User: A tyrosine on a helix, with two leucines close by, marks the site on this bacterial peptidyl-prolyl cis-trans isomerase. How does the nanobody meet it?

Target: MGEIEIEFLPDVAPNHVANFIYLTELGFFDDLKFHRVIPGFMAQGGCPQGTGRGNPGYRFAGEFDSSVRHTRGGLLSMANSGPNTDGSQFFITFKETPHLDGKHTIFGKVRAGEDTLKAIEKVGSGSGRTTSAVKIEKATVAIETKGASKKKVKKKVEKKAPAKKEPTQKENR

Starting nanobody: QLQLVESGGGLVQAGGSMRLSCAASRNVTYYFMGWHRQAPGKQRELVAKILLRYTRYADSVKGRFTISRDNTKNTVYLQMNSLKVEDTAVYYCAAFQVSEGRTYWGQGTQVTVSS

Model: All structures and binding effects here are computed predictions rather than measurements. Numbering is sequential along each chain, not by an antibody scheme.

That tyrosine is the target's Y22, which forms a hydrophobic patch with L23, L26 and the loop residue Y58. The binder covers it with F32 in CDR1, L51 in CDR2, and F96 and V98 in CDR3. Alongside, binder K49 pairs with target E25.

User: The first round is G101Y in CDR3. What happens?

Model: G101Y is expected to hurt. The glycine only grazes target N15, whereas tyrosine lies against target P14, N15 and A18, and binder K49 gains packing against target E25. These added contacts do not explain the loss. The starting sequence remains the working design.

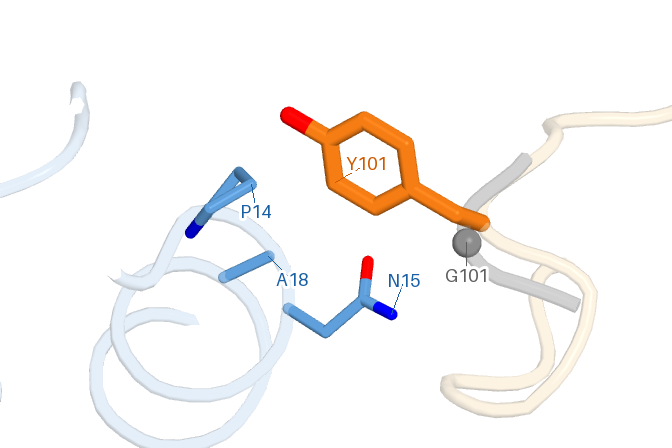
G101Y near target P14, N15 and A18, with the old residue gray, the new side chain orange and target residues blue. Only one of the repeated predictions is pictured each time, with dashes for its possible hydrogen bonds; a bond that most other predictions lack is treated as absent in the text.

User: What about F32G in CDR1?

Model: F32G is about level by the score and is not kept. The ring's contacts with target Y22, L23, L26 and Y58 disappear. Instead, target Y22 hydrogen-bonds to the backbone of binder G32 and M33 and meets binder K49 and L51, which may compensate.

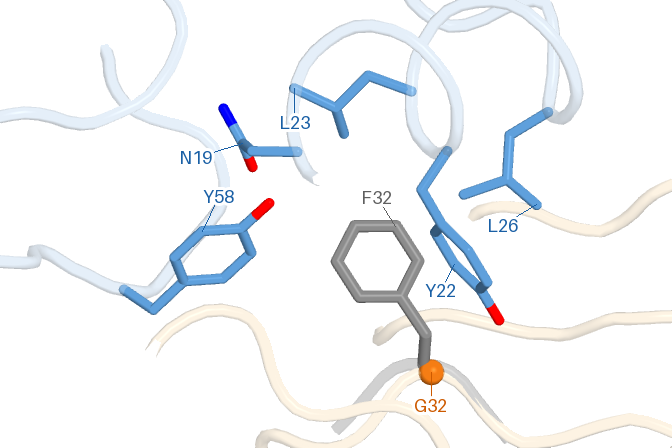
F32G with target Y22, L23, L26 and Y58.

User: And L51D in CDR2?

Model: L51D brings a large predicted loss. Leucine rests on target L26 and Y58, while the aspartate variant has no reliable placement. Burying a charge against these hydrophobic side chains probably costs too much.

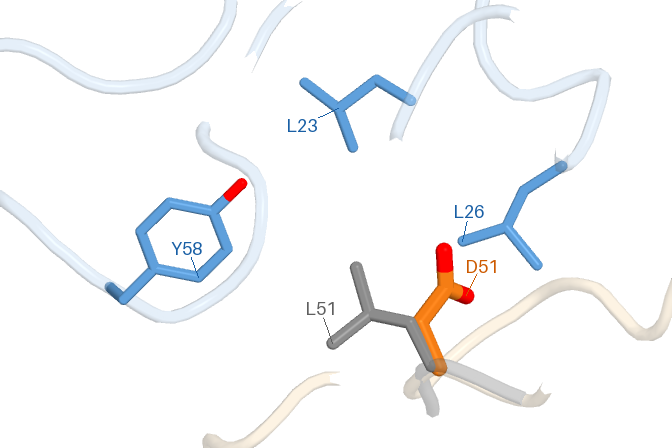
L51D laid onto the earlier design's pose, beside target L23, L26 and Y58.

User: How does K49F fare in the same loop?

Model: K49F is predicted to diminish binding sharply. Lysine suits this spot in two ways: its charged tip forms a salt bridge with target E25, and its chain leans on target L26. Phenylalanine cannot pair with the acid, which may be why the complex is no longer confidently modelled.

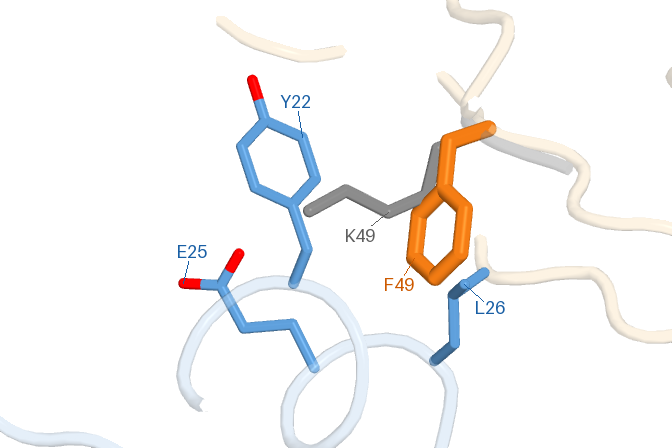
K49F superimposed on the earlier design's pose, with target Y22, E25 and L26.

User: What if R53E and R56K come together in CDR2?

Model: The pair is inferior by the score, and its docking is uncertain. Binder R53 has no consistent target contact, while R56 lies along target E25 and L26, near the like charge of target K138. Lysine keeps that positive charge but has fewer hydrogen-bonding options, and glutamate reverses the charge at 53. Either substitution could be responsible.

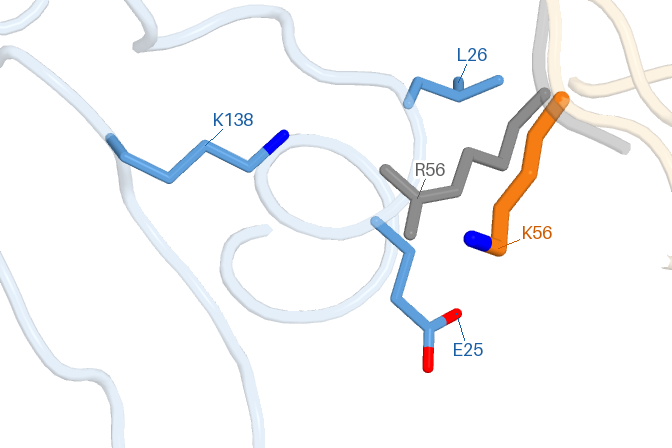
R56K near target E25, L26 and K138.

User: What does V98M do in CDR3?

Model: V98M is expected to hurt badly. Valine nestles among target N15, N19, Y58 and F60, and with methionine no dependable pose emerges. Both are hydrophobic, so the longer chain may simply not fit.

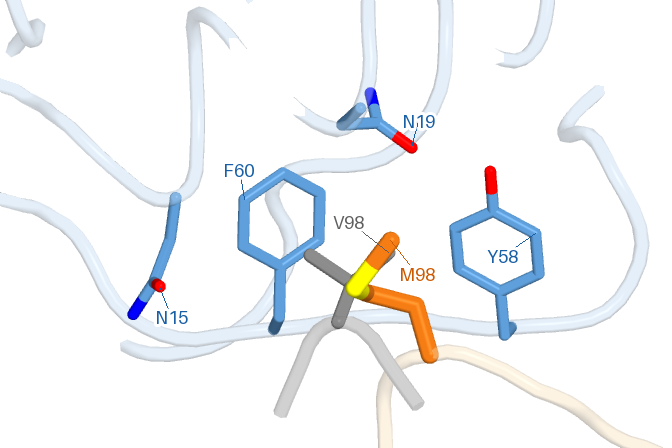
V98M among target N15, N19, Y58 and F60.

User: And F96L with V98W, both in CDR3?

Model: Together they give a large predicted loss. Binder F96 ordinarily meets target A18 and Y22, near the hollow holding binder V98, but this variant cannot be placed with confidence. Leucine removes an aromatic face and tryptophan may crowd the hollow, though their effects cannot be separated.

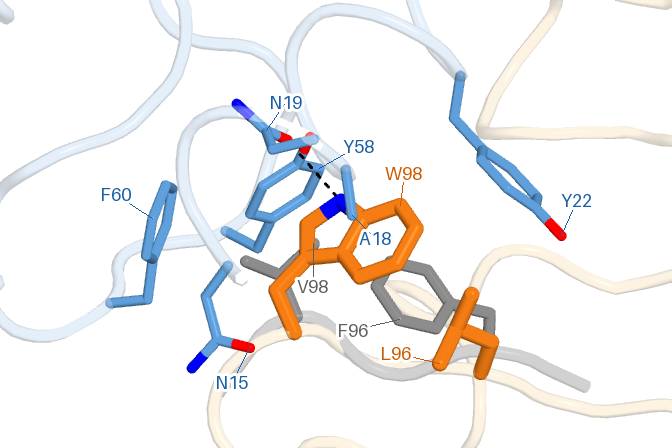
F96L and V98W with target N15, A18, N19, Y22, Y58 and F60.

User: How about Y54V in CDR2?

Model: Y54V is far inferior by the score. Tyrosine reaches target L26 and F28, and the valine variant has no clear binding position. A short, branched side chain probably cannot span that distance.

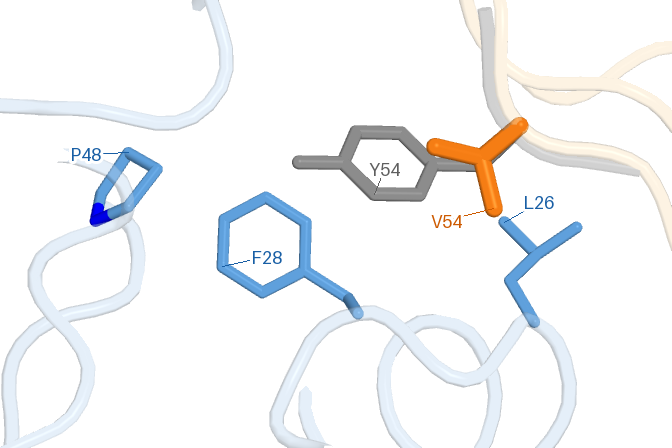
Y54V laid onto the earlier design's pose, near target L26, F28 and P48.

User: What comes of V98L in CDR3?

Model: V98L is predicted to diminish binding greatly. Leucine adds just one carbon, yet valine's fit against target N15, N19, Y58 and F60 gives way to an uncertain pose. This suggests that the hollow selects for size and branching as well as hydrophobicity.

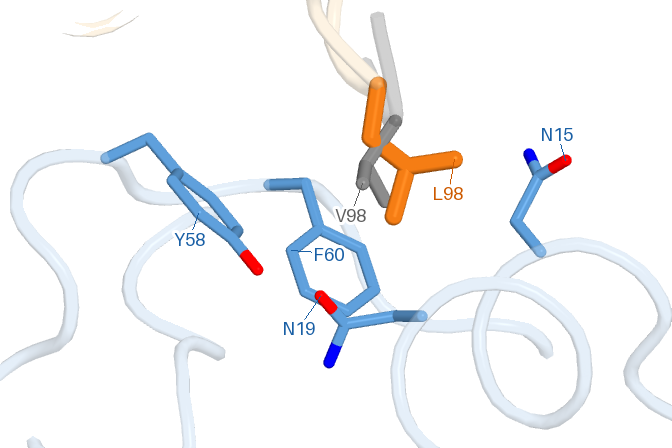
V98L beside target N15, N19, Y58 and F60.

User: And F32Y in CDR1?

Model: F32Y is expected to hurt severely. Phenylalanine sits among target Y22, L23, L26 and Y58, and adding a hydroxyl leaves no trustworthy arrangement. Since glycine is tolerated, the likely problem is extra length or polarity in a tight hydrophobic space. The working design is still the starting sequence.

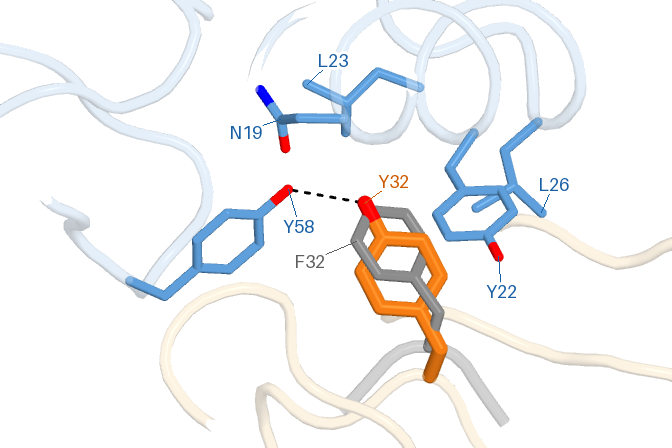
F32Y among target Y22, L23, L26 and Y58.

User: What happens with L52H in CDR2?

Model: L52H brings a large predicted gain and joins the working design. Leucine only brushes target P56, whereas histidine hydrogen-bonds to its backbone. Proline's backbone carbonyl can accept a hydrogen from the histidine ring, a bond that leucine's side chain cannot make. This plausibly outweighs binder Y54 losing its contact with target L26.

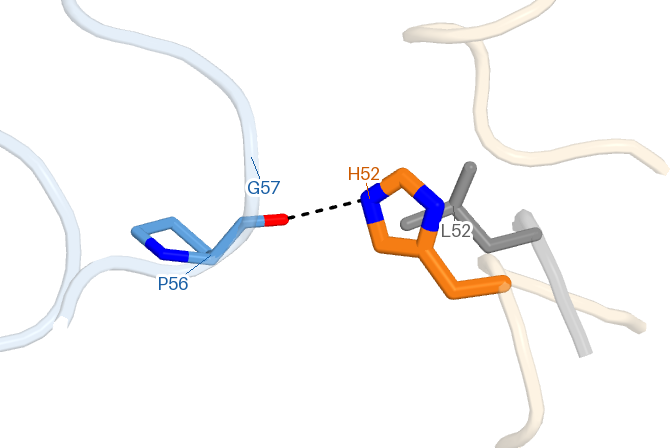
L52H beside target P56 and G57.

User: From there, what about H52E in CDR2 with V98N in CDR3?

Model: That combination is far inferior by the score and is dropped. It has no convincing pose. Charged glutamate cannot donate histidine's hydrogen bond to target P56, and asparagine puts a polar amide where valine meets target N15, N19, Y58 and F60. Either or both could account for the loss.

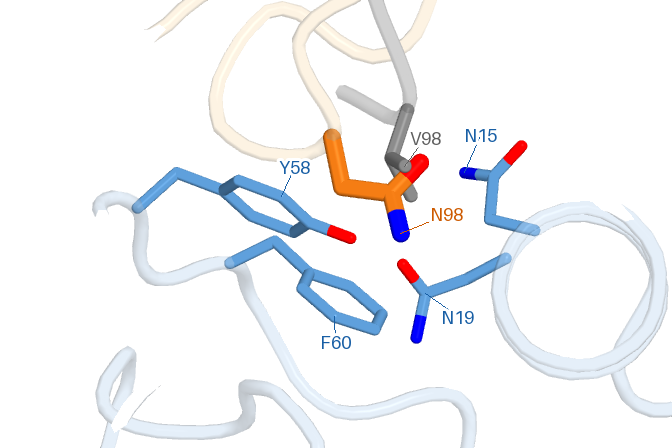
V98N with target N15, N19, Y58 and F60.

User: How does F96Y in CDR3 compare?

Model: F96Y leaves predicted binding about the same and is not adopted. Phenylalanine touches target A18 and Y22, while tyrosine retains only Y22. An aromatic ring against that target tyrosine may be sufficient.

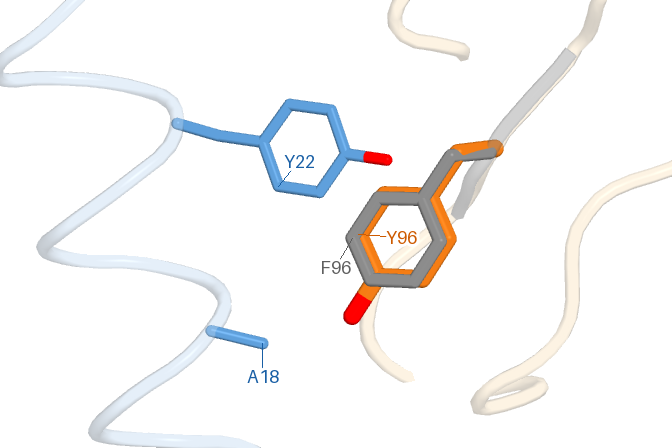
F96Y next to target A18 and Y22.

User: And R53Q in CDR2?

Model: R53Q is expected to make little difference, so arginine stays. Neither side chain holds a lasting contact with the target, which fits the neutral result. Binder R56 loses its packing against target E25 at no evident cost.

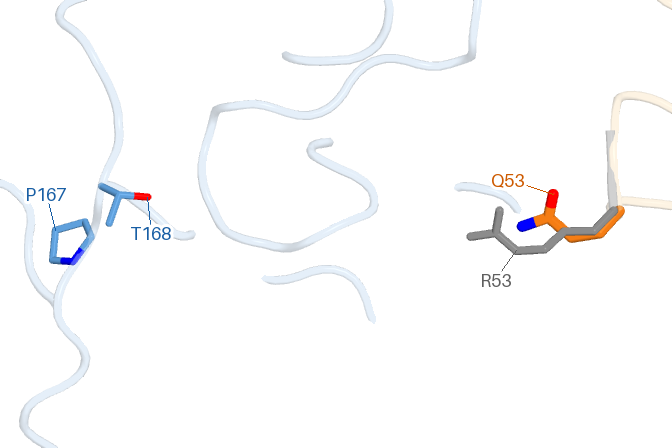
R53Q with target P167 and T168.

User: What does Y30G do in CDR1?

Model: Y30G is predicted to boost binding and is carried forward. In the working design the tyrosine lies against target G57 and Y58, while glycine scarcely reaches Y58. Reduced contact does not explain a gain, although glycine's flexibility might let the loop settle more comfortably.

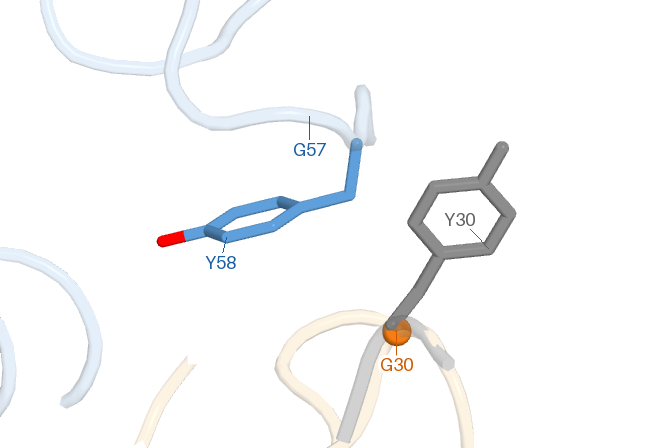
Y30G near target G57 and Y58.

User: What about a round with V28I in CDR1 and I50V in CDR2?

Model: The pair is superior by the score, and both substitutions enter the working design. Binder position 28 has no persistent target contact before or after, and position 50 just skims target L26 either way. The contacts offer no explanation, and neither substitution can be credited alone.

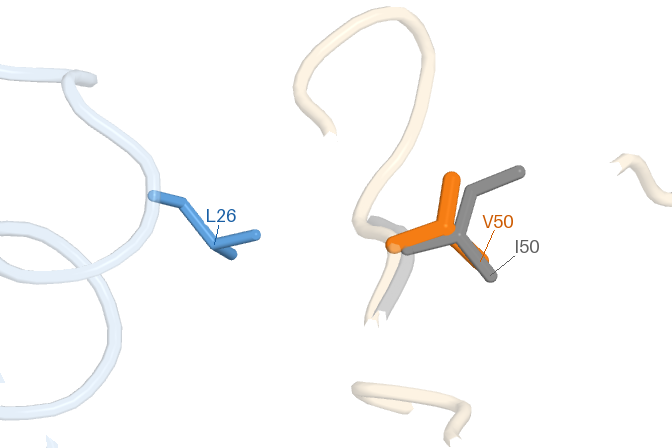
I50V beside target L26.

User: And L51I in CDR2?

Model: L51I gives a large predicted loss, so leucine stays. In the working design leucine rests on target Y58. Isoleucine touches both L26 and Y58, while binder K49 and H52 gain packing against target E25 and G57, respectively. The contacts do not account for the loss, though branching nearer the backbone may strain the fit.

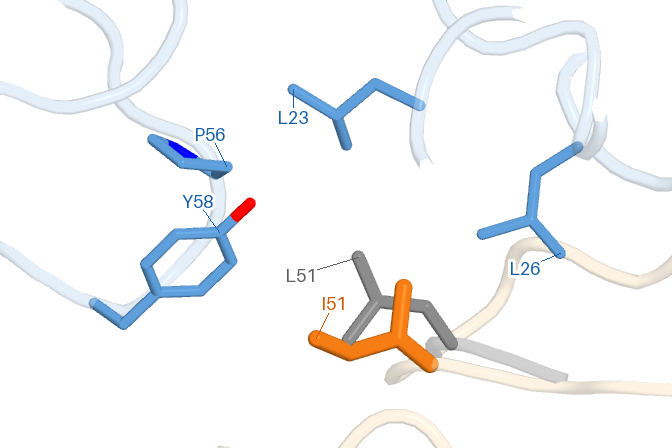
L51I with target L23, L26, P56 and Y58.

User: Which design comes out best overall?

Model: The one carrying V28I, Y30G, I50V and L52H. It is far superior to the start by the score, and its interface is confidently predicted.

Final nanobody: QLQLVESGGGLVQAGGSMRLSCAASRNITGYFMGWHRQAPGKQRELVAKVLHRYTRYADSVKGRFTISRDNTKNTVYLQMNSLKVEDTAVYYCAAFQVSEGRTYWGQGTQVTVSS

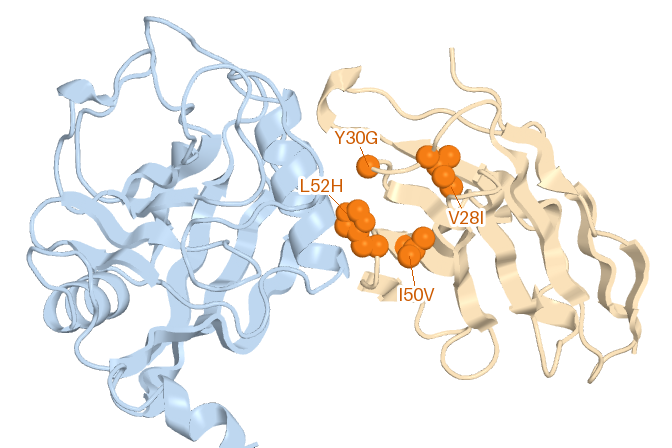
The whole final complex, with the target pale blue, the binder pale orange and side chains that differ from the start as orange spheres.

User: So what does this target want from a binder?

Model: The predictions favor closely fitted hydrophobic side chains flanked by specific polar contacts. In CDR2, that means lysine at 49 for the salt bridge to target E25, leucine at 51 against target Y58, histidine at 52 to hydrogen-bond with the backbone of target P56, and tyrosine at 54 reaching target F28. Binder R56 lies against target E25 and bonds to its backbone, though no substitution isolates its contribution.

In CDR3, they favor compact valine at 98 among target N15, N19, Y58 and F60, and accept either phenylalanine or tyrosine at 96 against target Y22. In CDR1, phenylalanine at 32 covers the hydrophobic patch, although glycine does about as well, and glycine is preferred to tyrosine at 30.

On the binder, they disfavor phenylalanine at 49, aspartate or isoleucine at 51, valine at 54, larger side chains at 98, and tyrosine at 32 or 101. Conservative substitutions can carry large predicted losses here, and added contact alone is a poor guide to predicted binding.